Mutating a minibinder against a LytTR family regulator

The surface our binder covers is a stretch of exposed strands, bordered by loops and a helix, on a LytTR family transcriptional regulator from Fibrella rubiginis. Nothing here has been tested at the bench: structures and effects on binding are all computed.

Target: MPKQGQQQLAVSELVYLRSEGNYTWLFWTNGQQTLLPRTLKYVEAKLPANAFVRLHRHHTVNSSHVVGVCQKVTGLVVRLSNGQSLVVARRRRSQILKQFQSLYERLENRP

Starting binder, 81 residues: DEDEWDAALQIWKNDKGRKVYTIRFKKVKKENIEFARKLVKSIKNKKARAKLKALVEKLAKEFAGSNKPFTLRVEEDPSDQ

The predicted pose of the binder on its target:
Amino acid sequence: MPKQGQQQLAVSELVYLRSEGNYTWLFWTNGQQTLLPRTLKYVEAKLPANAFVRLHRHHTVNSSHVVGVCQKVTGLVVRLSNGQSLVVARRRRSQILKQFQSLYERLENRP
Amino acid sequence: DEDEWDAALQIWKNDKGRKVYTIRFKKVKKENIEFARKLVKSIKNKKARAKLKALVEKLAKEFAGSNKPFTLRVEEDPSDQ
Repeated sequence: MPKQGQQQLAVSELVYLRSEGNYTWLFWTNGQQTLLPRTLKYVEAKLPANAFVRLHRHHTVNSSHVVGVCQKVTGLVVRLSNGQSLVVARRRRSQILKQFQSLYERLENRP
Repeated sequence: DEDEWDAALQIWKNDKGRKVYTIRFKKVKKENIEFARKLVKSIKNKKARAKLKALVEKLAKEFAGSNKPFTLRVEEDPSDQ
């Protein structure tokens, strides 16, 4: 982010991105939020390769900010360093489990 | 290099813990003003929304087409309802 008399935040401080129509929200470690008039796909292309992973069509997370991965009744959920939990699209579950296997927290689902 | 975005909204808290809404423009062009108008509508605090709306409309009227950068900033008053 360009600086206007304030310190520019590093990409390492970017926790996750959320699409909203043709716009993209950026959520930072300090609680700051930025909205850009660009699509999620466009913003992703400007980020370092392999540092971010798409969870579904609306959410992309910084891998270094993933602190847990949990199987819940409703599906696979990724926990982030900022306390946020985000759902993983069904088709992406295998990729996410493989990438974050060391963080996986198995929950027993008993009907 | 150069900022690749013509406009952006930033929501943050200052040192006093007050929520601040900042809209930065590289250029005062139609699509950036439309972006800003949509952002203002999403602000829940009524006084901050009204103040930022007035600033956006003033910028649009007085500086239409300007290539100069502008920053609009509104800080929430903790007494706002």

The binder's first strand pairs with the target's backbone at Q33 and L35, its opening loop lies by the target's R38, and its first helix faces the target's Y23. Each design mutates the template, meaning the best binder so far.

1. Problem: Binder A7 grazes target P37, while its strand neighbour L9 packs against target L35 and shares a backbone hydrogen bond with it. We need a binder at least as good as the template. Does A7Y with L9V clear that bar? Solution: No, it is predicted to fall far short. No reliable pose emerges. A bulky tyrosine or a shortened side chain could each upset the strand pairing, and we cannot separate their effects.

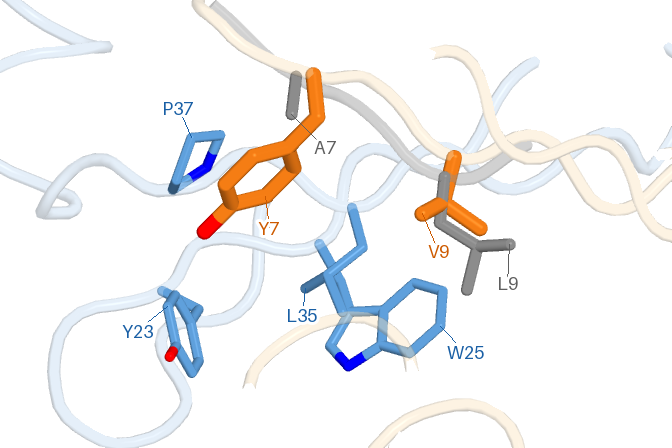
A7Y and L9V near target Y23, W25, L35 and P37, with old side chains gray, new ones orange and target residues blue. Dashes in these pictures mark polar contacts in a single prediction; the description keeps to bonds found in a majority of the models.

2. Problem: D3, in the binder's opening loop, has no lasting target contact. If you try D3F, what do you anticipate? Solution: A predicted improvement, so D3F enters the template. F3 finds no stable partner either, but the pose shifts. Binder Q10 gains a hydrogen bond to target Q6 and binder W12 meets target G5, while binder E4 loses its backbone bond to target R38 and its packing on K46. Any benefit may be indirect.

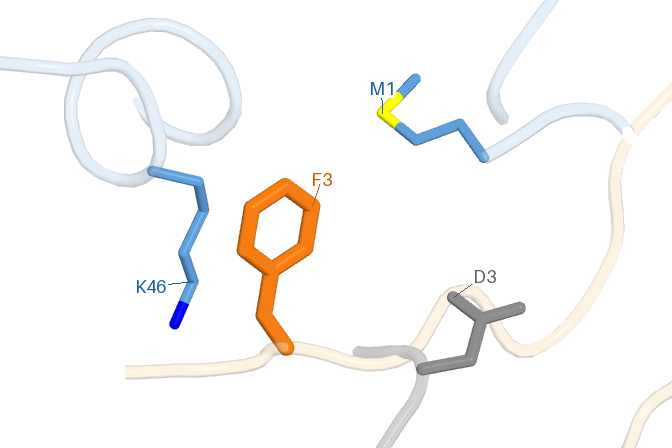
D3F near target M1 and K46, with the old binder laid onto the new pose.

3. Problem: Binder I11, in the first strand, rests on target W25 and pairs its backbone with target Q33. Say what I11T does to the interaction. Solution: It is predicted to loosen it. The backbone bond survives, but the pose moves and the W25 packing disappears. Small, polar threonine probably covers an indole ring poorly.

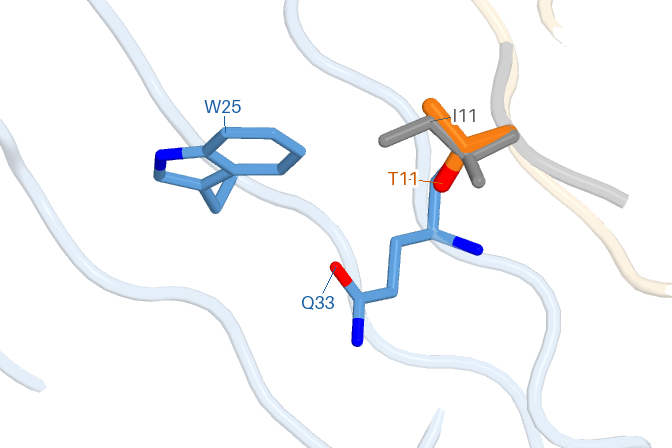
I11T with target W25 and Q33.

4. Problem: R24, in the binder's second strand, only brushes target K3 and Q6. True or false: R24K costs some binding. Solution: False; predicted binding is retained, without a gain, so the template stands. Lysine makes no persistent contact, and binder F35 slips off target L36. The arginine's glancing contacts apparently contribute little.

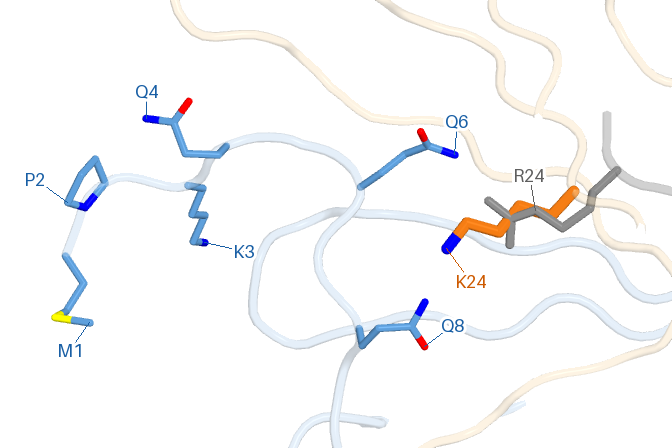
R24K near target K3, Q4, Q6 and Q8.

5. Problem: Return to binder I11, lying on target W25 and bonded to the Q33 backbone. Is I11V an improvement? Solution: No, a predicted regression. Valine keeps both contacts, but the pose shifts, binder Q10 loses its bond to target Q6, and the binder's helix rearranges its contacts around target Y23, L36 and R38. Taken with threonine, this suggests that isoleucine's extra carbon helps seat the strand.

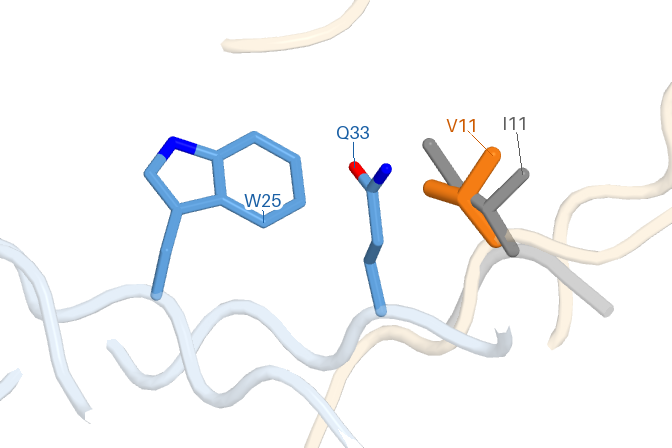
I11V with target W25 and Q33.

6. Problem: W5, in the binder's opening loop, lies against target L36, R38 and Y42. Does W5D bind less or more avidly than the template? Solution: Less avidly, by prediction. Aspartate holds none of those contacts, although it could in principle pair with the arginine. This patch seems to reward a broad ring over a complementary charge.

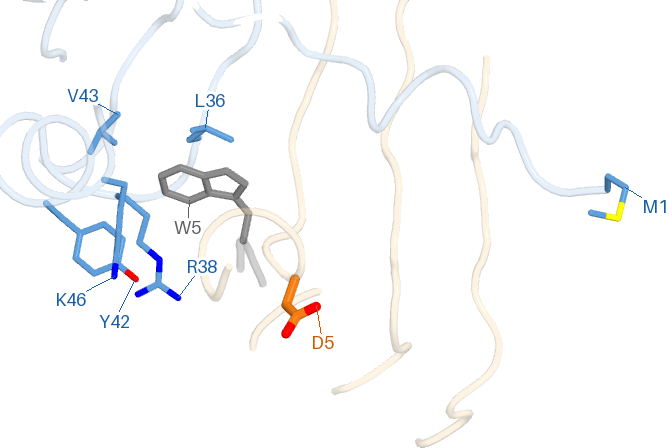
W5D near target L36, R38 and Y42.

7. Problem: In the same loop, binder F3 has no settled partner, while D6 forms a salt bridge with target R38. Does F3Y with D6N at least match the template? Solution: No, its predicted binding falls short. Y3 finds no partner, N6 merely skims R38, and binder F35 leaves target L36. The lost salt bridge is a plausible cause, but the added hydroxyl is not ruled out.

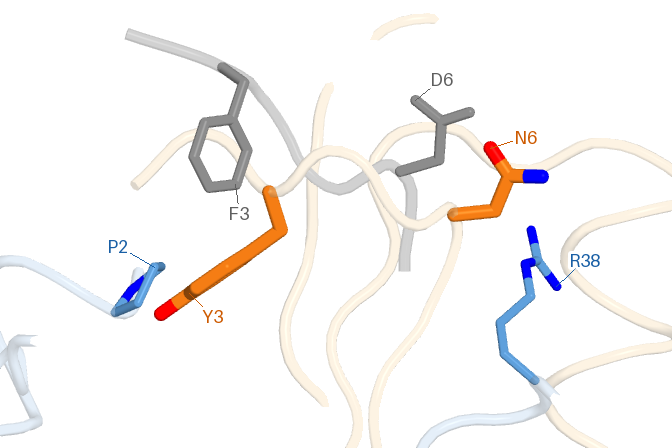
F3Y and D6N near target P2 and R38, with the old binder laid onto the new pose.

8. Problem: Binder D15 is in a loop with no regular target contact, and F35, in the first helix, packs against target L36 and P37. What do you expect from D15E with F35H? Solution: Better predicted binding, and both mutations are kept. E15 remains unengaged. H35 stays on P37 and hydrogen bonds to target Y23, which binder L39 now also packs against. A ring with polar nitrogens plausibly suits that tyrosine, though neither mutation is tested alone.

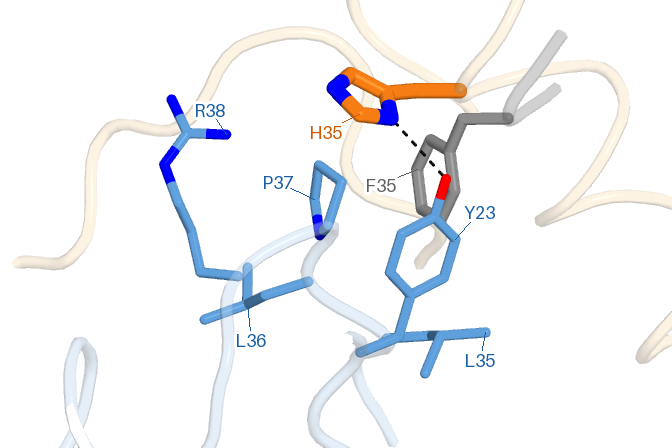
F35H amid target Y23, L35, L36, P37 and R38.

9. Problem: In the current template, binder F3 leans on target K46 and L47. What does F3H do to the interaction? Solution: Nothing notable; the modelled interaction holds, and F3 stays. Histidine only grazes target Y42 and K46, so close packing at this position seems dispensable.

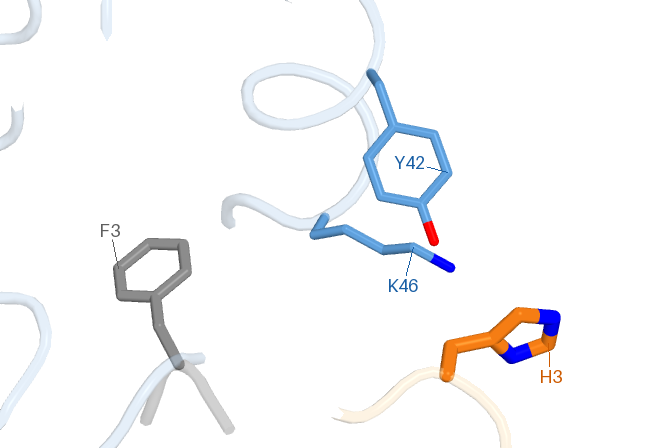
F3H near target Y42 and K46, with the old binder laid onto the new pose.

10. Problem: D1, at the binder's very tip, keeps no contact with the target. True or false: D1E sacrifices binding. Solution: False; the prediction is essentially unchanged, as is the template. Glutamate is equally unattached, as we might expect when one acid replaces another at a free end.

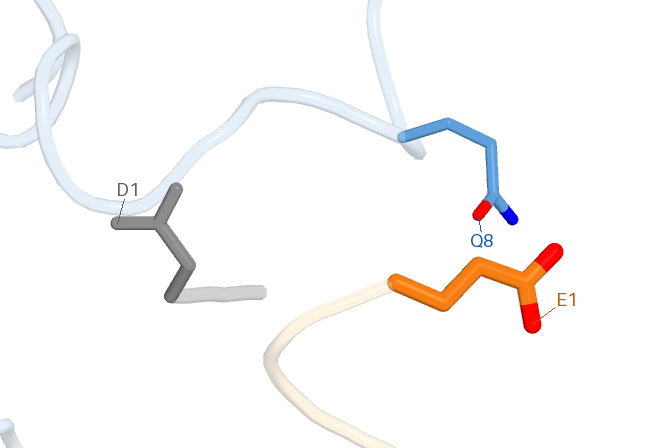
D1E near target Q8, with the old binder laid onto the new pose.

11. Problem: L39, in the binder's first helix, nestles against target Y23 and L35. Does L39D improve binding? Solution: No, the predicted regression is large, with no dependable pose. A short, charged side chain would probably lose its surrounding water against this greasy patch and get nothing in return.

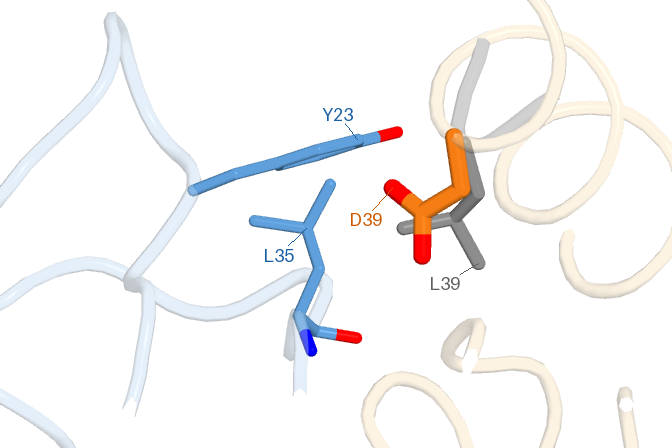
L39D with target Y23 and L35, the variant laid onto the template's pose.

12. Problem: Take binder L39 again, on target Y23 and L35. Would L39Q bind less or more avidly? Solution: About equally, the prediction says, so leucine remains. Glutamine preserves both packing contacts and hydrogen bonds to the L35 backbone, while binder S42 gains a bond to target E20. Polarity appears acceptable when the side chain is neutral, long enough to pack and given a partner.

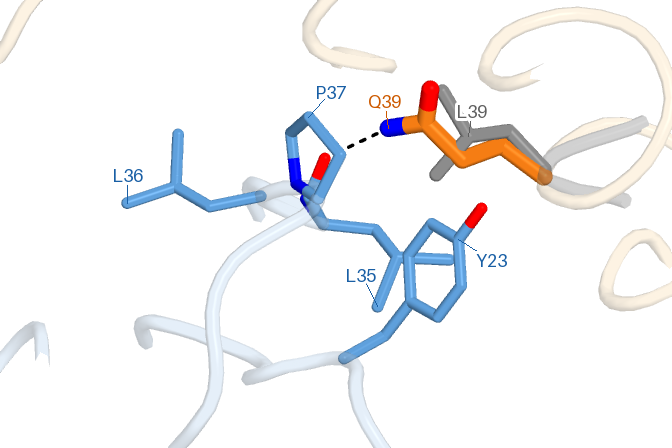
L39Q with target Y23, L35, L36 and P37.

13. Problem: Binder F3 sits against target K46 and L47, and D6 now lacks a consistent partner. Is F3W with D6Q at least as good as the template? Solution: Yes, it is predicted to match it, though it does not replace it. W3 packs against target V43 and L47, and Q6 of the binder lightly touches target R38. There seems to be room for a larger ring, although the two effects could be cancelling.

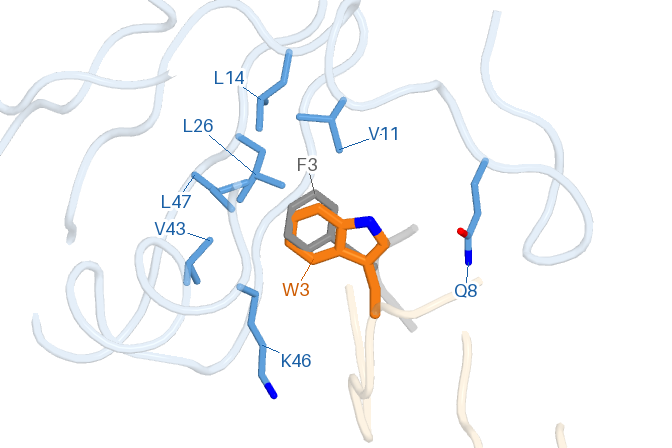
F3W near target L26, V43, K46 and L47.

14. Problem: Binder L9 meets target L35 through both side chain and backbone. What do you anticipate from L9Y? Solution: A steep predicted decline, leaving no credible pose. Tyrosine may be too bulky for the paired strands. Design 1 loses its pose with valine here, which hints that leucine's particular shape matters, although A7Y clouds that comparison.

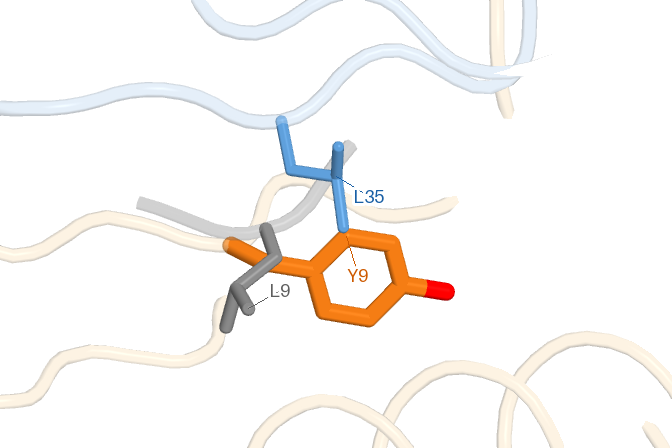
L9Y with target L35.

15. Problem: Binder A7, in the first strand, makes only light contact with target P37. Say what A7V does to the interaction. Solution: It is predicted to tighten it, and A7V joins the template. Valine still only skims P37, so the contacts do not explain the gain. Its branched side chain favors strand geometry and may steady the binder's edge.

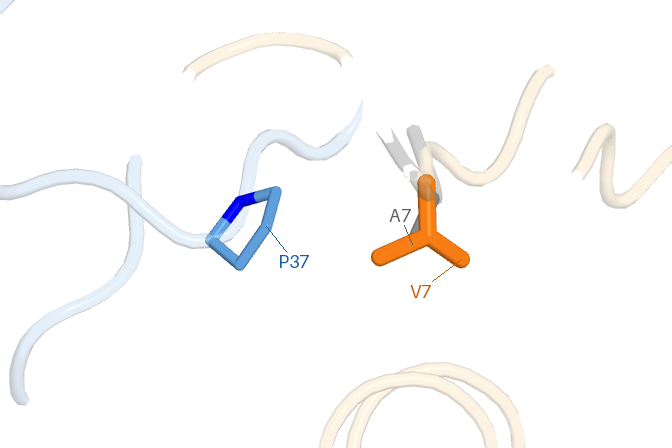
A7V beside target P37.

16. Problem: E4, in the binder's opening loop, has no firm target contact in this template. True or false: E4M loses binding. Solution: False; computed binding is about the same, and we keep E4. The pose shifts, and methionine packs against target K46 while its backbone bonds to target R38. New contacts evidently need not bring a net gain.

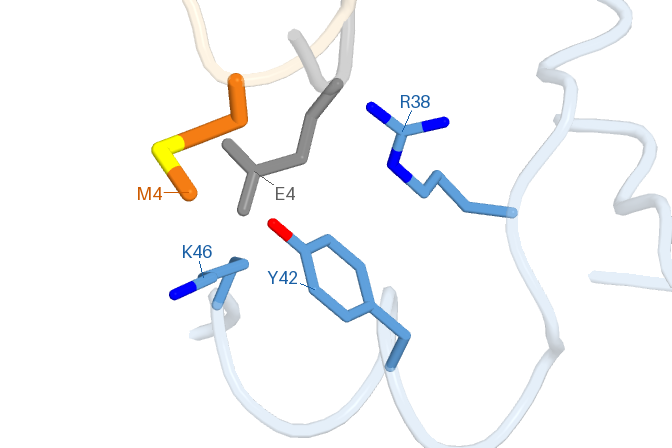
E4M near target R38, Y42 and K46.

17. Problem: Consider binder L39, packed against target Y23 and L35. Is L39A an improvement? Solution: No, predicted binding regresses. The pose moves, and alanine loses Y23 and scarcely reaches L35. Leucine and glutamine both span this gap, so a lone methyl group is probably too short.

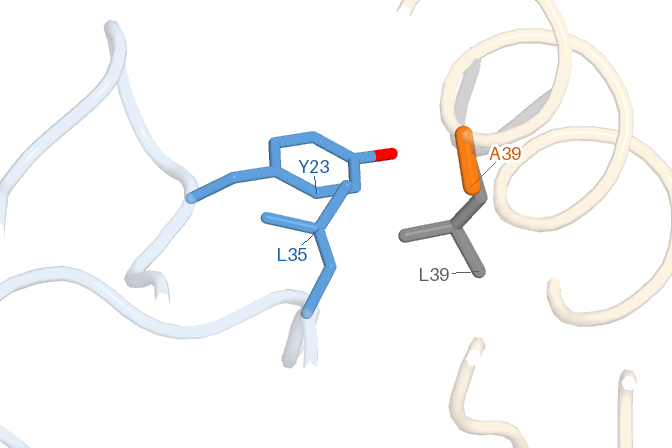
L39A with target Y23 and L35.

18. Problem: W12, in the binder's first strand, packs against target G5 and Q32. Does W12F bind less or more avidly? Solution: More avidly, according to the prediction, so it becomes the template. Phenylalanine keeps Q32 and gives up G5. The smaller ring may fit more comfortably, but the contacts alone do not show why.

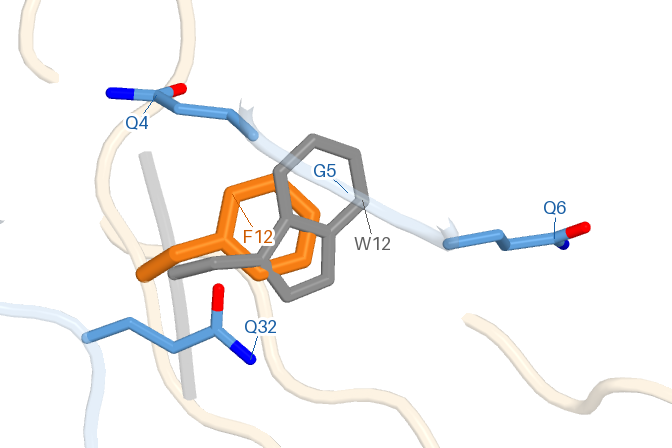
W12F near target Q4, G5, Q6 and Q32.

The best design overall carries D3F, A7V, W12F, D15E and F35H. Its predicted binding is far better than that of the starting binder, and its interface is modelled with confidence.

Final binder: DEFEWDVALQIFKNEKGRKVYTIRFKKVKKENIEHARKLVKSIKNKKARAKLKALVEKLAKEFAGSNKPFTLRVEEDPSDQ

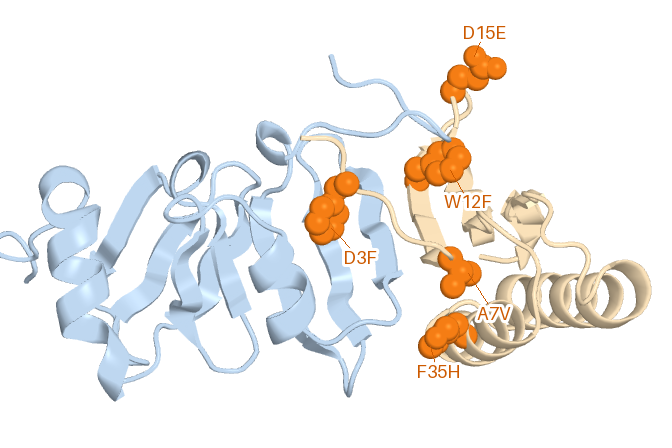
The final complex, with the target pale blue, the binder pale orange and the side chains that differ from the start as orange spheres.

So what does this target want? The predictions favor a binder strand paired with the target's Q33 and L35 backbone, carrying leucine at 9 against target L35, isoleucine at 11 on target W25, phenylalanine at 12 by target Q32, and valine at 7. In the opening loop, they favor tryptophan at 5 across target L36, R38 and Y42. Binder position 3 is more forgiving: phenylalanine ends up against target L26, V43 and L47, but histidine does about as well.

In the binder's helix, the predictions favor leucine or glutamine at 39, reaching target Y23 and L35. Histidine at 35, tested only alongside D15E, hydrogen bonds to that same tyrosine. Binder K38 also rests on it, and binder S42 bonds to target E20, though neither is varied. They weigh against aspartate at 5 or 39, shorter side chains at 11, alanine at 39 and tyrosine at 9.